Q: The target is a nuclease-related domain-containing protein from Campylobacter concisus, with this sequence: MNIKSIFSKIFKGEQGEADVLEAIGKILNQKGYENYYLIPKASIDDPAGSSREIDLLLLHPALGIYVIEVKNWDDLEQLDENNPYEQVKIYQRMLLAKIESVLKKVPINVEYRVIFPSISKAETSKFYAKNPSYLNLKNHTFFRDDLIDESIFAKFF

The starting minibinder is: MTKEELKALLKEAREKGEGVASDEDYRAPLRGKVYVEIANDPELFEVFLEVFGEMVEEYRRRQ

Predicted structure:
């Protein structure tokens, strides 16, 4: 599949993903970091011999590397069975190991973010009440409301 | 794409502040200036990391 067609689908059809990319670009431009790199489907080798495909990386020399997962879910009910935080933490560890292997003495921060563009914060209060252990991950988590308020979304970085 | 082709694209993108992809028409209307497509190739990702590390070092020297 041509990567151009993937981005065309994001731009044309997937409102949540397009909104995320637009919101990121606005904040980066506002902060003067407009020369960032965006790598979809980045492949890295696991030392154990398997290859992993990271869905989306954002990189800037001033900011480091952000592993970004966008989930177009309507609620958080499947989170325990399809946990995006477990997924991106694996990518974060693999990236840190690869950076040390390739660059050796250039330390680079690797952050992760999970975005739910189809869920408002008001829709999450019952979930967090029943699952308080996930409150520790809220600093890595952004919802629909966050995308449209630049003062709030600036905390993405 | 070859490792040398990727290095050349990244150098050009750094000079112009433009996106980088395996296809030239990948420069979507998104707000970002630089995009890199590495099409499931771990060796090309390592090449990118080498260049990115150079960019990080250069940025830190100018601070």
């Amino acid at each position: 599949m041509n990567i151009k067609s993937i981005f065309s689908k994001i731009f044309k059809g997937e409102q949540g993903e397009a909104d995320v990319l637009e919101a990121i670009g606005k904040i980066l431009n506002q902060k003067g970091y407009e020369n960032y790199y965006l790598i979809p489907k980045a492949s890295i080798d696991d030392p154990a011999g398997s290859s992993r495909e990271i869905d989306l990386l954002l990189l800037h020399p001033a900011l480091g590397i952000y592993v970004i997962e966008v989930k177009n879910w309507d609620d958080l009910e499947q989170l325990d069975e399809n946990n995006p935080y477990e997924q991106v933490k694996i990518y974060q560890r693999m990236l840190l190991a690869k950076i040390e292997s390739v660059l050796k003495k250039v330390p680079i921060n690797v952050e992760y973010r999970v975005i739910f563009p189809s869920i408002s914060k008001a829709e999450t209060s019952k979930f967090y009440a029943k699952n308080p252990s996930y409150l520790n991950l809220k600093n890595h988590t952004f919802f629909r409301d966050d995308l449209i308020d630049e003062s709030i979304f600036a905390k993405f970085f | 794409m070859t490792k040398e082709e990727l290095k050349a694209l990244l150098k050009e993108a750094r000079e112009k502040g433009e996106g980088v992809a395996s296809d030239e028409d990948y420069r979507a209307p998104l707000r970002g200036k630089v995009y890199v497509e590495i099409a499931n190739d771990p060796e090309l990702f390592e090449v990118f990391l080498e260049v990115f590390g150079e960019m990080v070092e250069e940025y830190r020297r100018r601070q």

All structures and binding effects here are computed rather than measured. What does F45L/F52I do?

A: The pair is predicted to be harmless, though the binder shifts. Its Phe45 touches target Ile39, Ile44, Leu57 and Leu95, while leucine reaches only Ile44 and Leu57. Isoleucine at 52 keeps target Tyr37, Leu59 and His60 but loses Pro61, Ile65 and Ile108. Both replacements remain hydrophobic, and new contacts elsewhere, including binder Leu10 and Val51 with target Tyr37, may compensate. The starting design remains the parent.

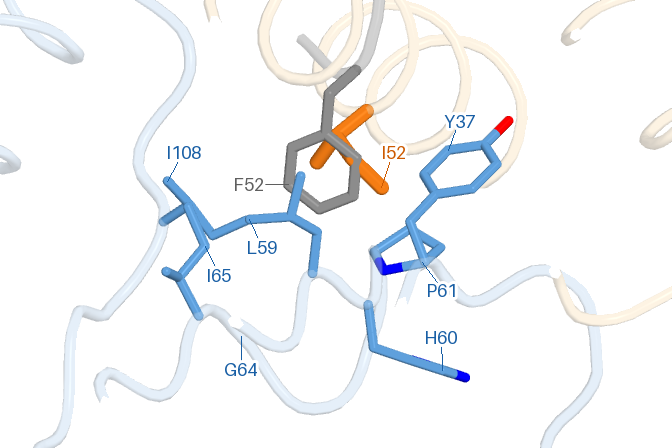
F52I, with the old side chain gray, the new one orange and target residues blue, including Tyr37, Leu59, His60 and Pro61. These views use one predicted model apiece and draw its polar contacts as dashes; the discussion ignores those that don't recur across predictions.

Q: What about K33N/E57M?

A: Predicted affinity is essentially unchanged, so the parent stays. Binder Lys33 only grazes target Asn35 and Tyr36, and asparagine makes no lasting contact. Methionine at 57 rests on target Val106 as glutamate does. The pose moves, but neither original charge seems essential.

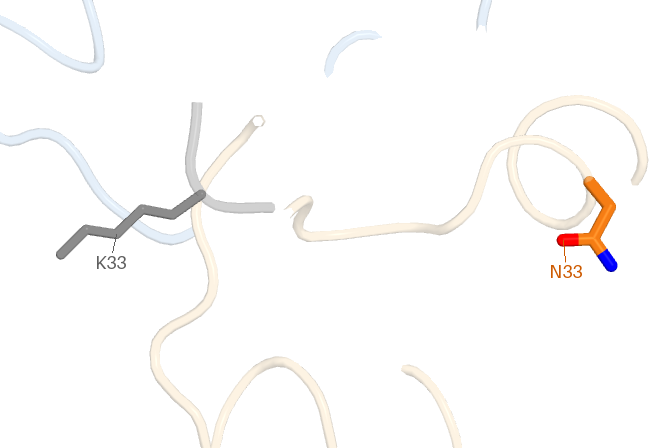
K33N, with no target residue near enough to be drawn.

Q: And L49E?

A: Predicted affinity decreases sharply. Leu49, in the binder's third helix, lies against Lys98 and Ile99 of a target helix. With glutamate, the binder has no reliable placement. Burying a carboxylate beside Ile99 probably costs more than the nearby lysine can repay.

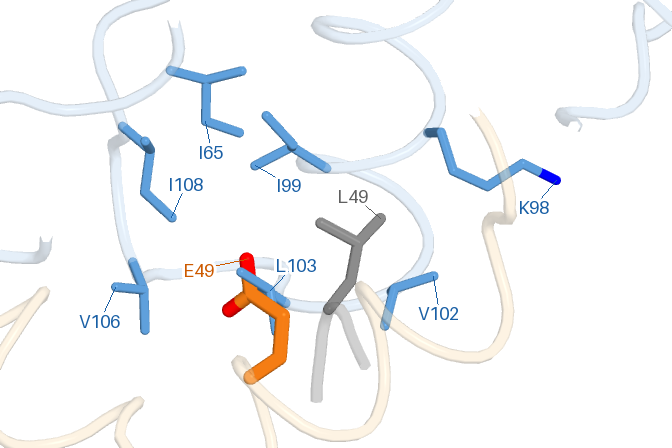
L49E laid onto the parent's pose, near target Lys98, Ile99, Val102 and Leu103.

Q: How does P29W/F52D fare?

A: It comes out far behind in the prediction. Binder Pro29 has no stable target contact, whereas Phe52 sits among target Tyr37, Leu59, His60, Pro61, Ile65 and Ile108. The variant's pose is too uncertain to read. A charge in that largely nonpolar pocket is the likelier cause, but the tryptophan could contribute.

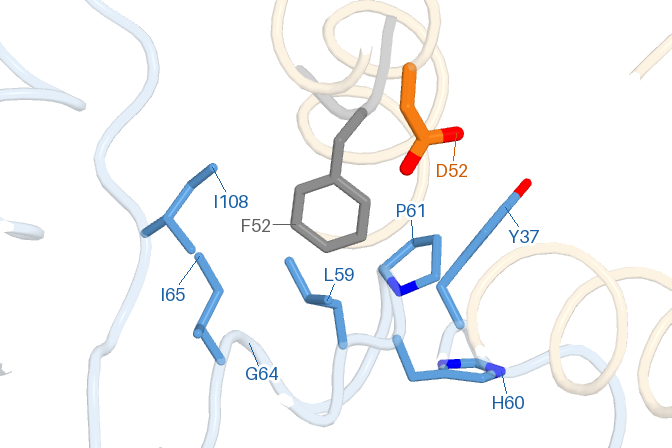
F52D laid onto the parent's pose, near target Tyr37, Leu59, Pro61, Ile65 and Ile108.

Q: What happens with D25Y/E57D?

A: This variant is predicted to be harmless and does not replace the parent. In a shifted pose, binder position 25 trades target Lys4 for Pro40, and binder Tyr35 meets target Ile39. The shorter aspartate at 57 no longer holds against target Val106, so that contact may be dispensable or offset by the gains.

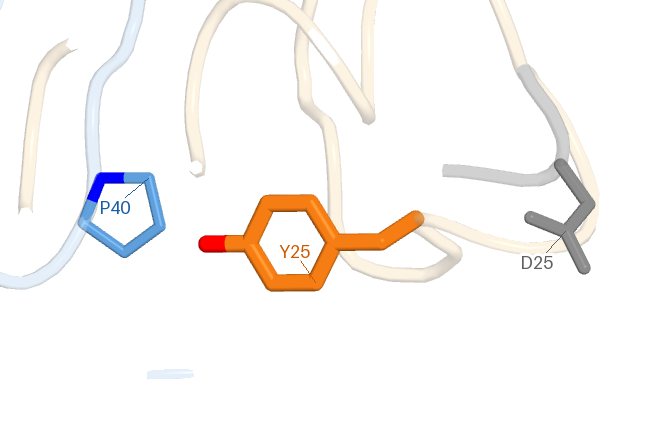
D25Y beside target Pro40, with the parent laid onto the new pose.

Q: What does F48M do?

A: It comes out level in the prediction, and the parent stays. Phe48, in the binder's third helix, covers target Tyr37, Ile39 and Leu59. Methionine keeps the latter two, while binder Leu10 picks up Tyr37. A flexible hydrophobic chain can apparently stand in for the ring.

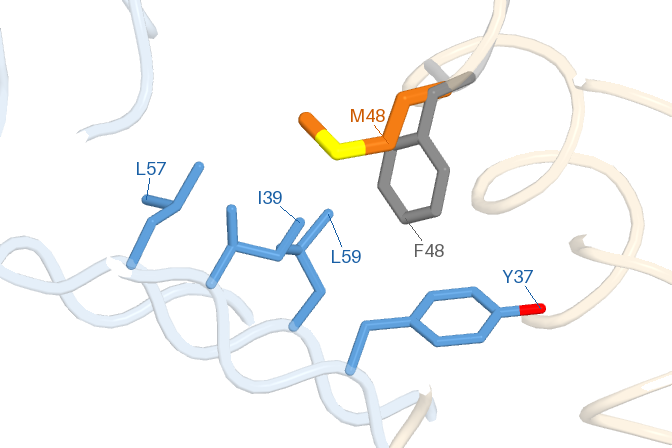
F48M among target Tyr37, Ile39, Leu57 and Leu59.

Q: And L49T?

A: The mutation is predicted to be very harmful. Where binder Leu49 meets target Lys98 and Ile99, threonine leaves no dependable pose. It is shorter, polar and less suited to a helix. Together with glutamate, it suggests that this site needs leucine's nonpolar bulk, and that avoiding a charge is not enough.

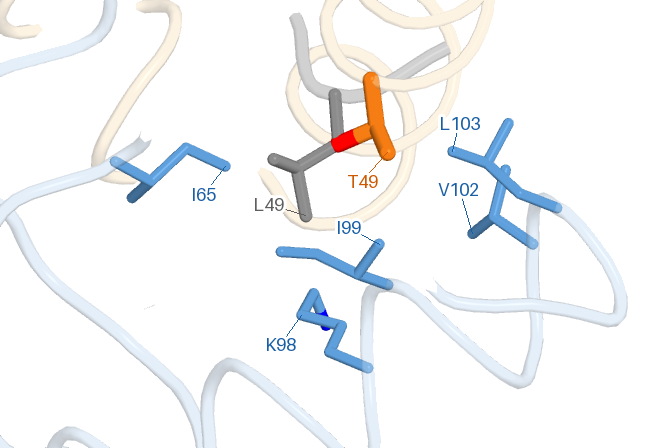
L49T near target Lys98, Ile99, Val102 and Leu103.

Q: What about V20I/Y35A?

A: Predicted affinity increases, and this variant becomes the parent. Binder position 20 is in a loop and makes no persistent target contact with either side chain. In the second helix, Tyr35 only brushes target Leu38, whereas alanine settles against Ile39 as the pose shifts. Removing the ring may let the helix sit closer, though the two mutations' effects cannot be separated.

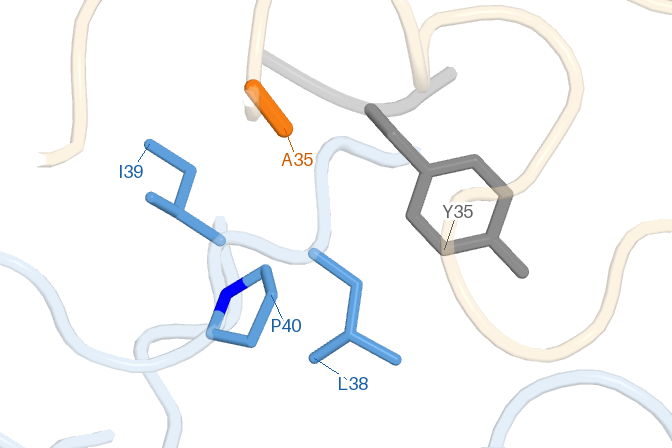
Y35A near target Leu38, Ile39 and Pro40, with the previous parent laid onto the new pose.

Q: How does I38F/Y59W compare with that parent?

A: It comes out behind in the prediction. Phenylalanine at binder position 38 retains isoleucine's contact with target Ile39. Tryptophan at 59 keeps tyrosine's contacts with target Pro61 and Ala62 and adds His60. The contacts do not explain the decline, although the shifted pose may reflect crowding by the larger side chains.

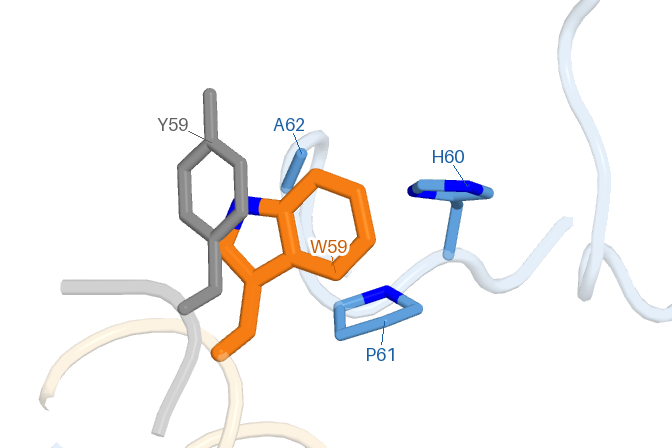
Y59W beside target His60, Pro61 and Ala62.

Q: What does Y26T/L49E do?

A: Predicted affinity decreases steeply. In this parent, binder Tyr26 has no regular target partner and Leu49 touches target Ile99. The variant cannot be placed with confidence. Since L49E alone has a similar effect on the starting design, the glutamate is probably sufficient to explain this.

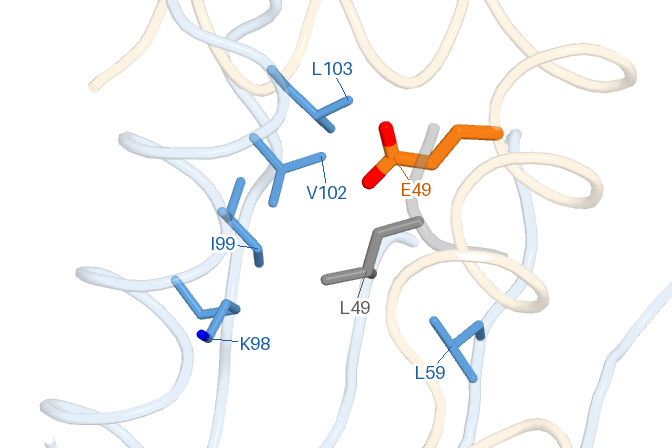
L49E laid onto the parent's pose, near target Leu59, Lys98, Ile99 and Val102.

Q: And P29V?

A: It is predicted to be very helpful and is carried forward as the parent. Pro29, in the binder's second helix, makes no consistent target contact, and valine only skims target Ile6. Elsewhere, binder Arg31 gains a hydrogen bond to target Asn35, and the backbones of binder Asn40 and target Lys41 form another. The effect looks indirect: replacing proline restores a backbone hydrogen-bond donor, which may let the helix adopt a more suitable shape.

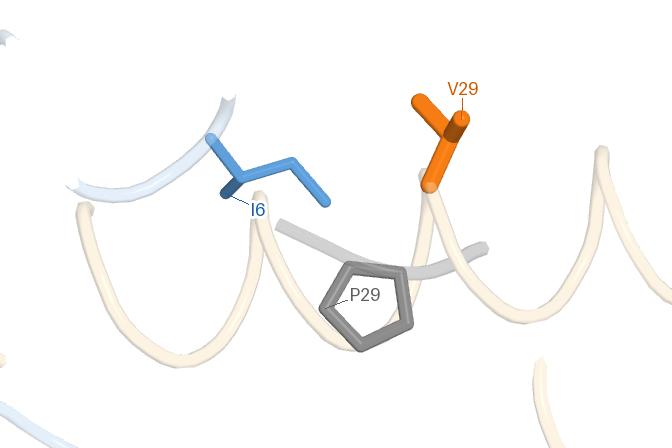
P29V near target Ile6, with the previous parent laid onto the new pose.

Q: What happens with D25F?

A: The variant falls far behind in the prediction. Neither aspartate nor phenylalanine at binder position 25 stays in touch with the target, but the backbone bond between binder Asn40 and target Lys41 disappears. Local contacts offer no explanation. Tyrosine here, alongside E57D, is tolerated in the starting design, so the penalty may depend on the parent.

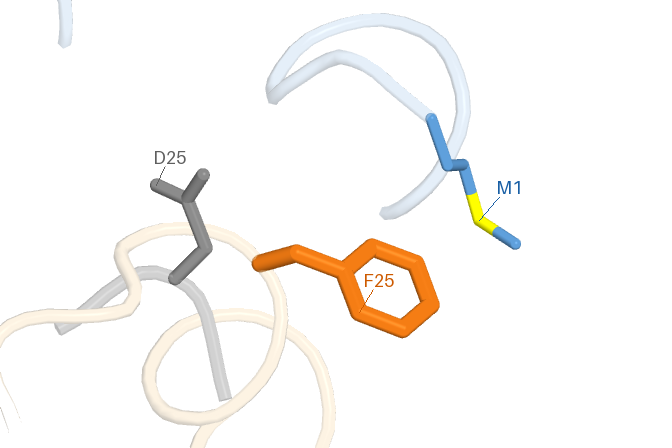
D25F near target Met1.

Q: What about F48N/E50W?

A: The pair is predicted to be very harmful. In the parent, binder Phe48 covers target Tyr37, Ile39 and Leu59, and Glu50 lies against target Val102. No trustworthy pose emerges for the variant. Asparagine is small and polar for that hydrophobic patch, and tryptophan may crowd the target helix, so either could be responsible.

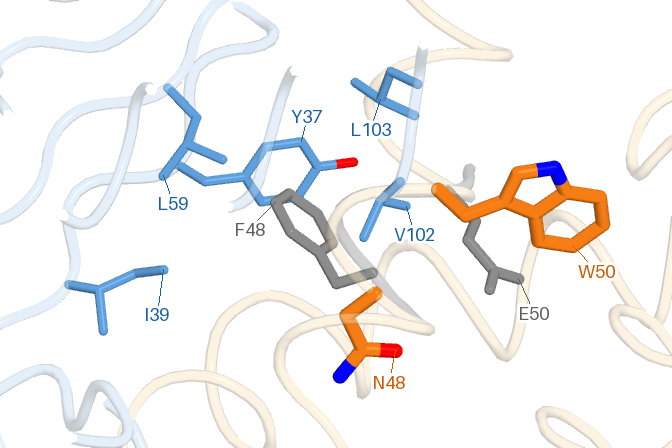
F48N/E50W near target Tyr37, Ile39, Leu59, Val102 and Leu103.

Q: How does I38E fare?

A: Predicted affinity decreases greatly. Ile38, in the binder's second helix, rests on target Ile39, and glutamate gives up that contact. The pose shifts, and binder Arg31 loses its hydrogen bonds to the backbone of target Glu34 and Tyr36, along with its contact with Tyr37. The nonpolar side chain seems to help hold this helix in position.

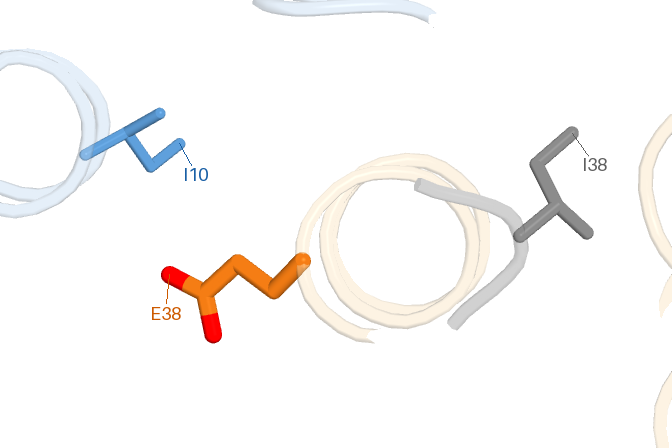
I38E near target Ile10, with the parent laid onto the new pose.

Q: And E24N/F52N?

A: This comes out far behind in the prediction, with no well-defined pose. Binder Glu24 makes only glancing contact with target Glu34 and Asn35, while Phe52 nestles among target Leu59, His60, Pro61, Ile65 and Ile108. With isoleucine tolerated at 52, and both aspartate and asparagine accompanying large losses, the pocket appears to need a hydrophobic group. None of those variants changes position 52 alone, however.

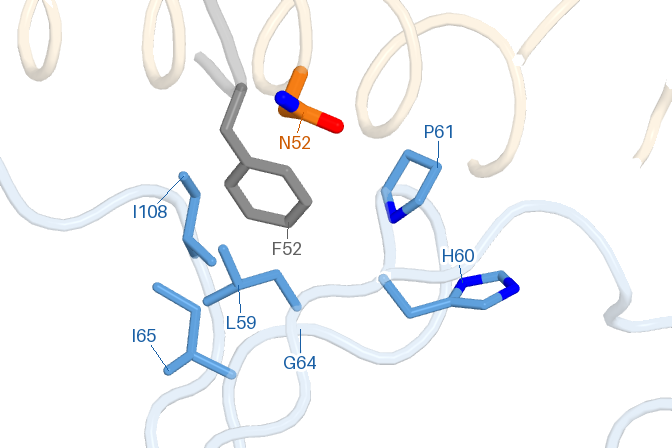
F52N among target Leu59, His60, Pro61, Ile65 and Ile108.

Q: What does F48Q do?

A: It is predicted to be very harmful. Glutamine still reaches target Tyr37 and Leu59 but loses phenylalanine's contact with Ile39, and binder Arg31 lets go of target Asn35 and Tyr37. Methionine, of similar length, is tolerated in the starting design, which points to the polar amide as the problem on this hydrophobic surface.

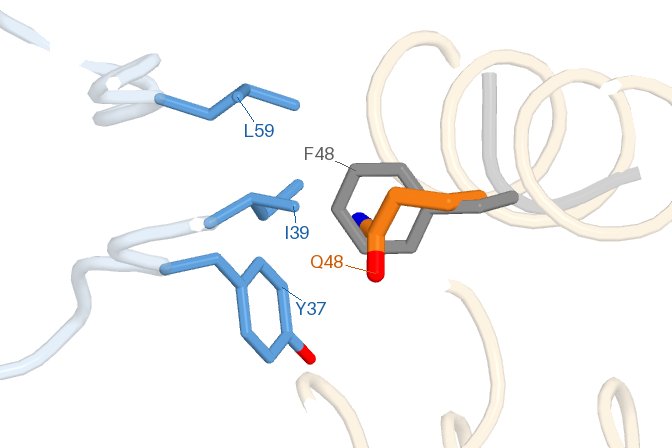
F48Q beside target Tyr37, Ile39 and Leu59.

Q: What about E24Q?

A: Predicted affinity decreases, so the parent stays. Glu24, in the binder's second helix, lightly touches target Glu34 and Asn35, and glutamine just as lightly touches Asn29 and Glu34. These faint contacts do not account for the loss.

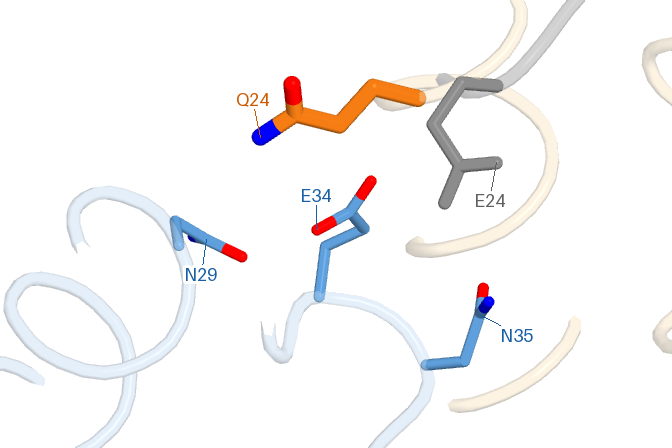
E24Q near target Asn29, Glu34 and Asn35.

Q: Which design is best overall?

A: The one carrying V20I/P29V/Y35A, which comes out far ahead of the start in the prediction and has a confidently modelled interface. Its sequence is: MTKEELKALLKEAREKGEGIASDEDYRAVLRGKVAVEIANDPELFEVFLEVFGEMVEEYRRRQ

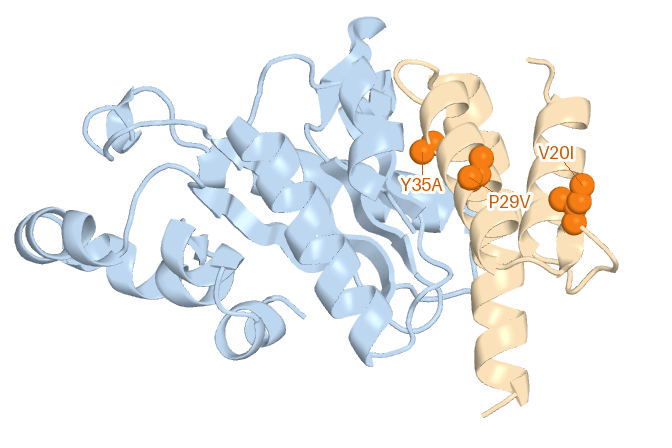
The final complex, with the target pale blue, the binder pale orange and the side chains that differ from the start as orange spheres.

Q: What does this target want from a binder?

A: The predictions favor a hydrophobic face on the binder's third helix: Phe45 against target Ile39, Leu57 and Leu95, Phe48 over Tyr37, Ile39 and Leu59, and Phe52 in the pocket around Leu59, Pro61, Ile65 and Ile108. Somewhat smaller nonpolar side chains are tolerated at these positions in the starting design. Leucine is favored at binder position 49, even though it is not among the final design's steady contacts. Around this core, binder Glu46 forms a salt bridge with target Lys98 and Arg60 hydrogen-bonds to the backbone of target Pro107, though no variant tests either.

In the binder's second helix, they favor valine over proline at 29, and Ala35 (introduced together with Ile20) and Ile38 against target Ile39. That arrangement goes with hydrogen bonds from binder Arg31 to target Glu34, Asn35 and Tyr36, and from the backbone of binder Asn40 to target Lys41.

They disfavor polar or charged side chains at binder positions 38, 48, 49 and probably 52, as well as enlarging 38 and 59 together. They also favor keeping binder Glu24 and Asp25 in the final design, despite how little either touches the target.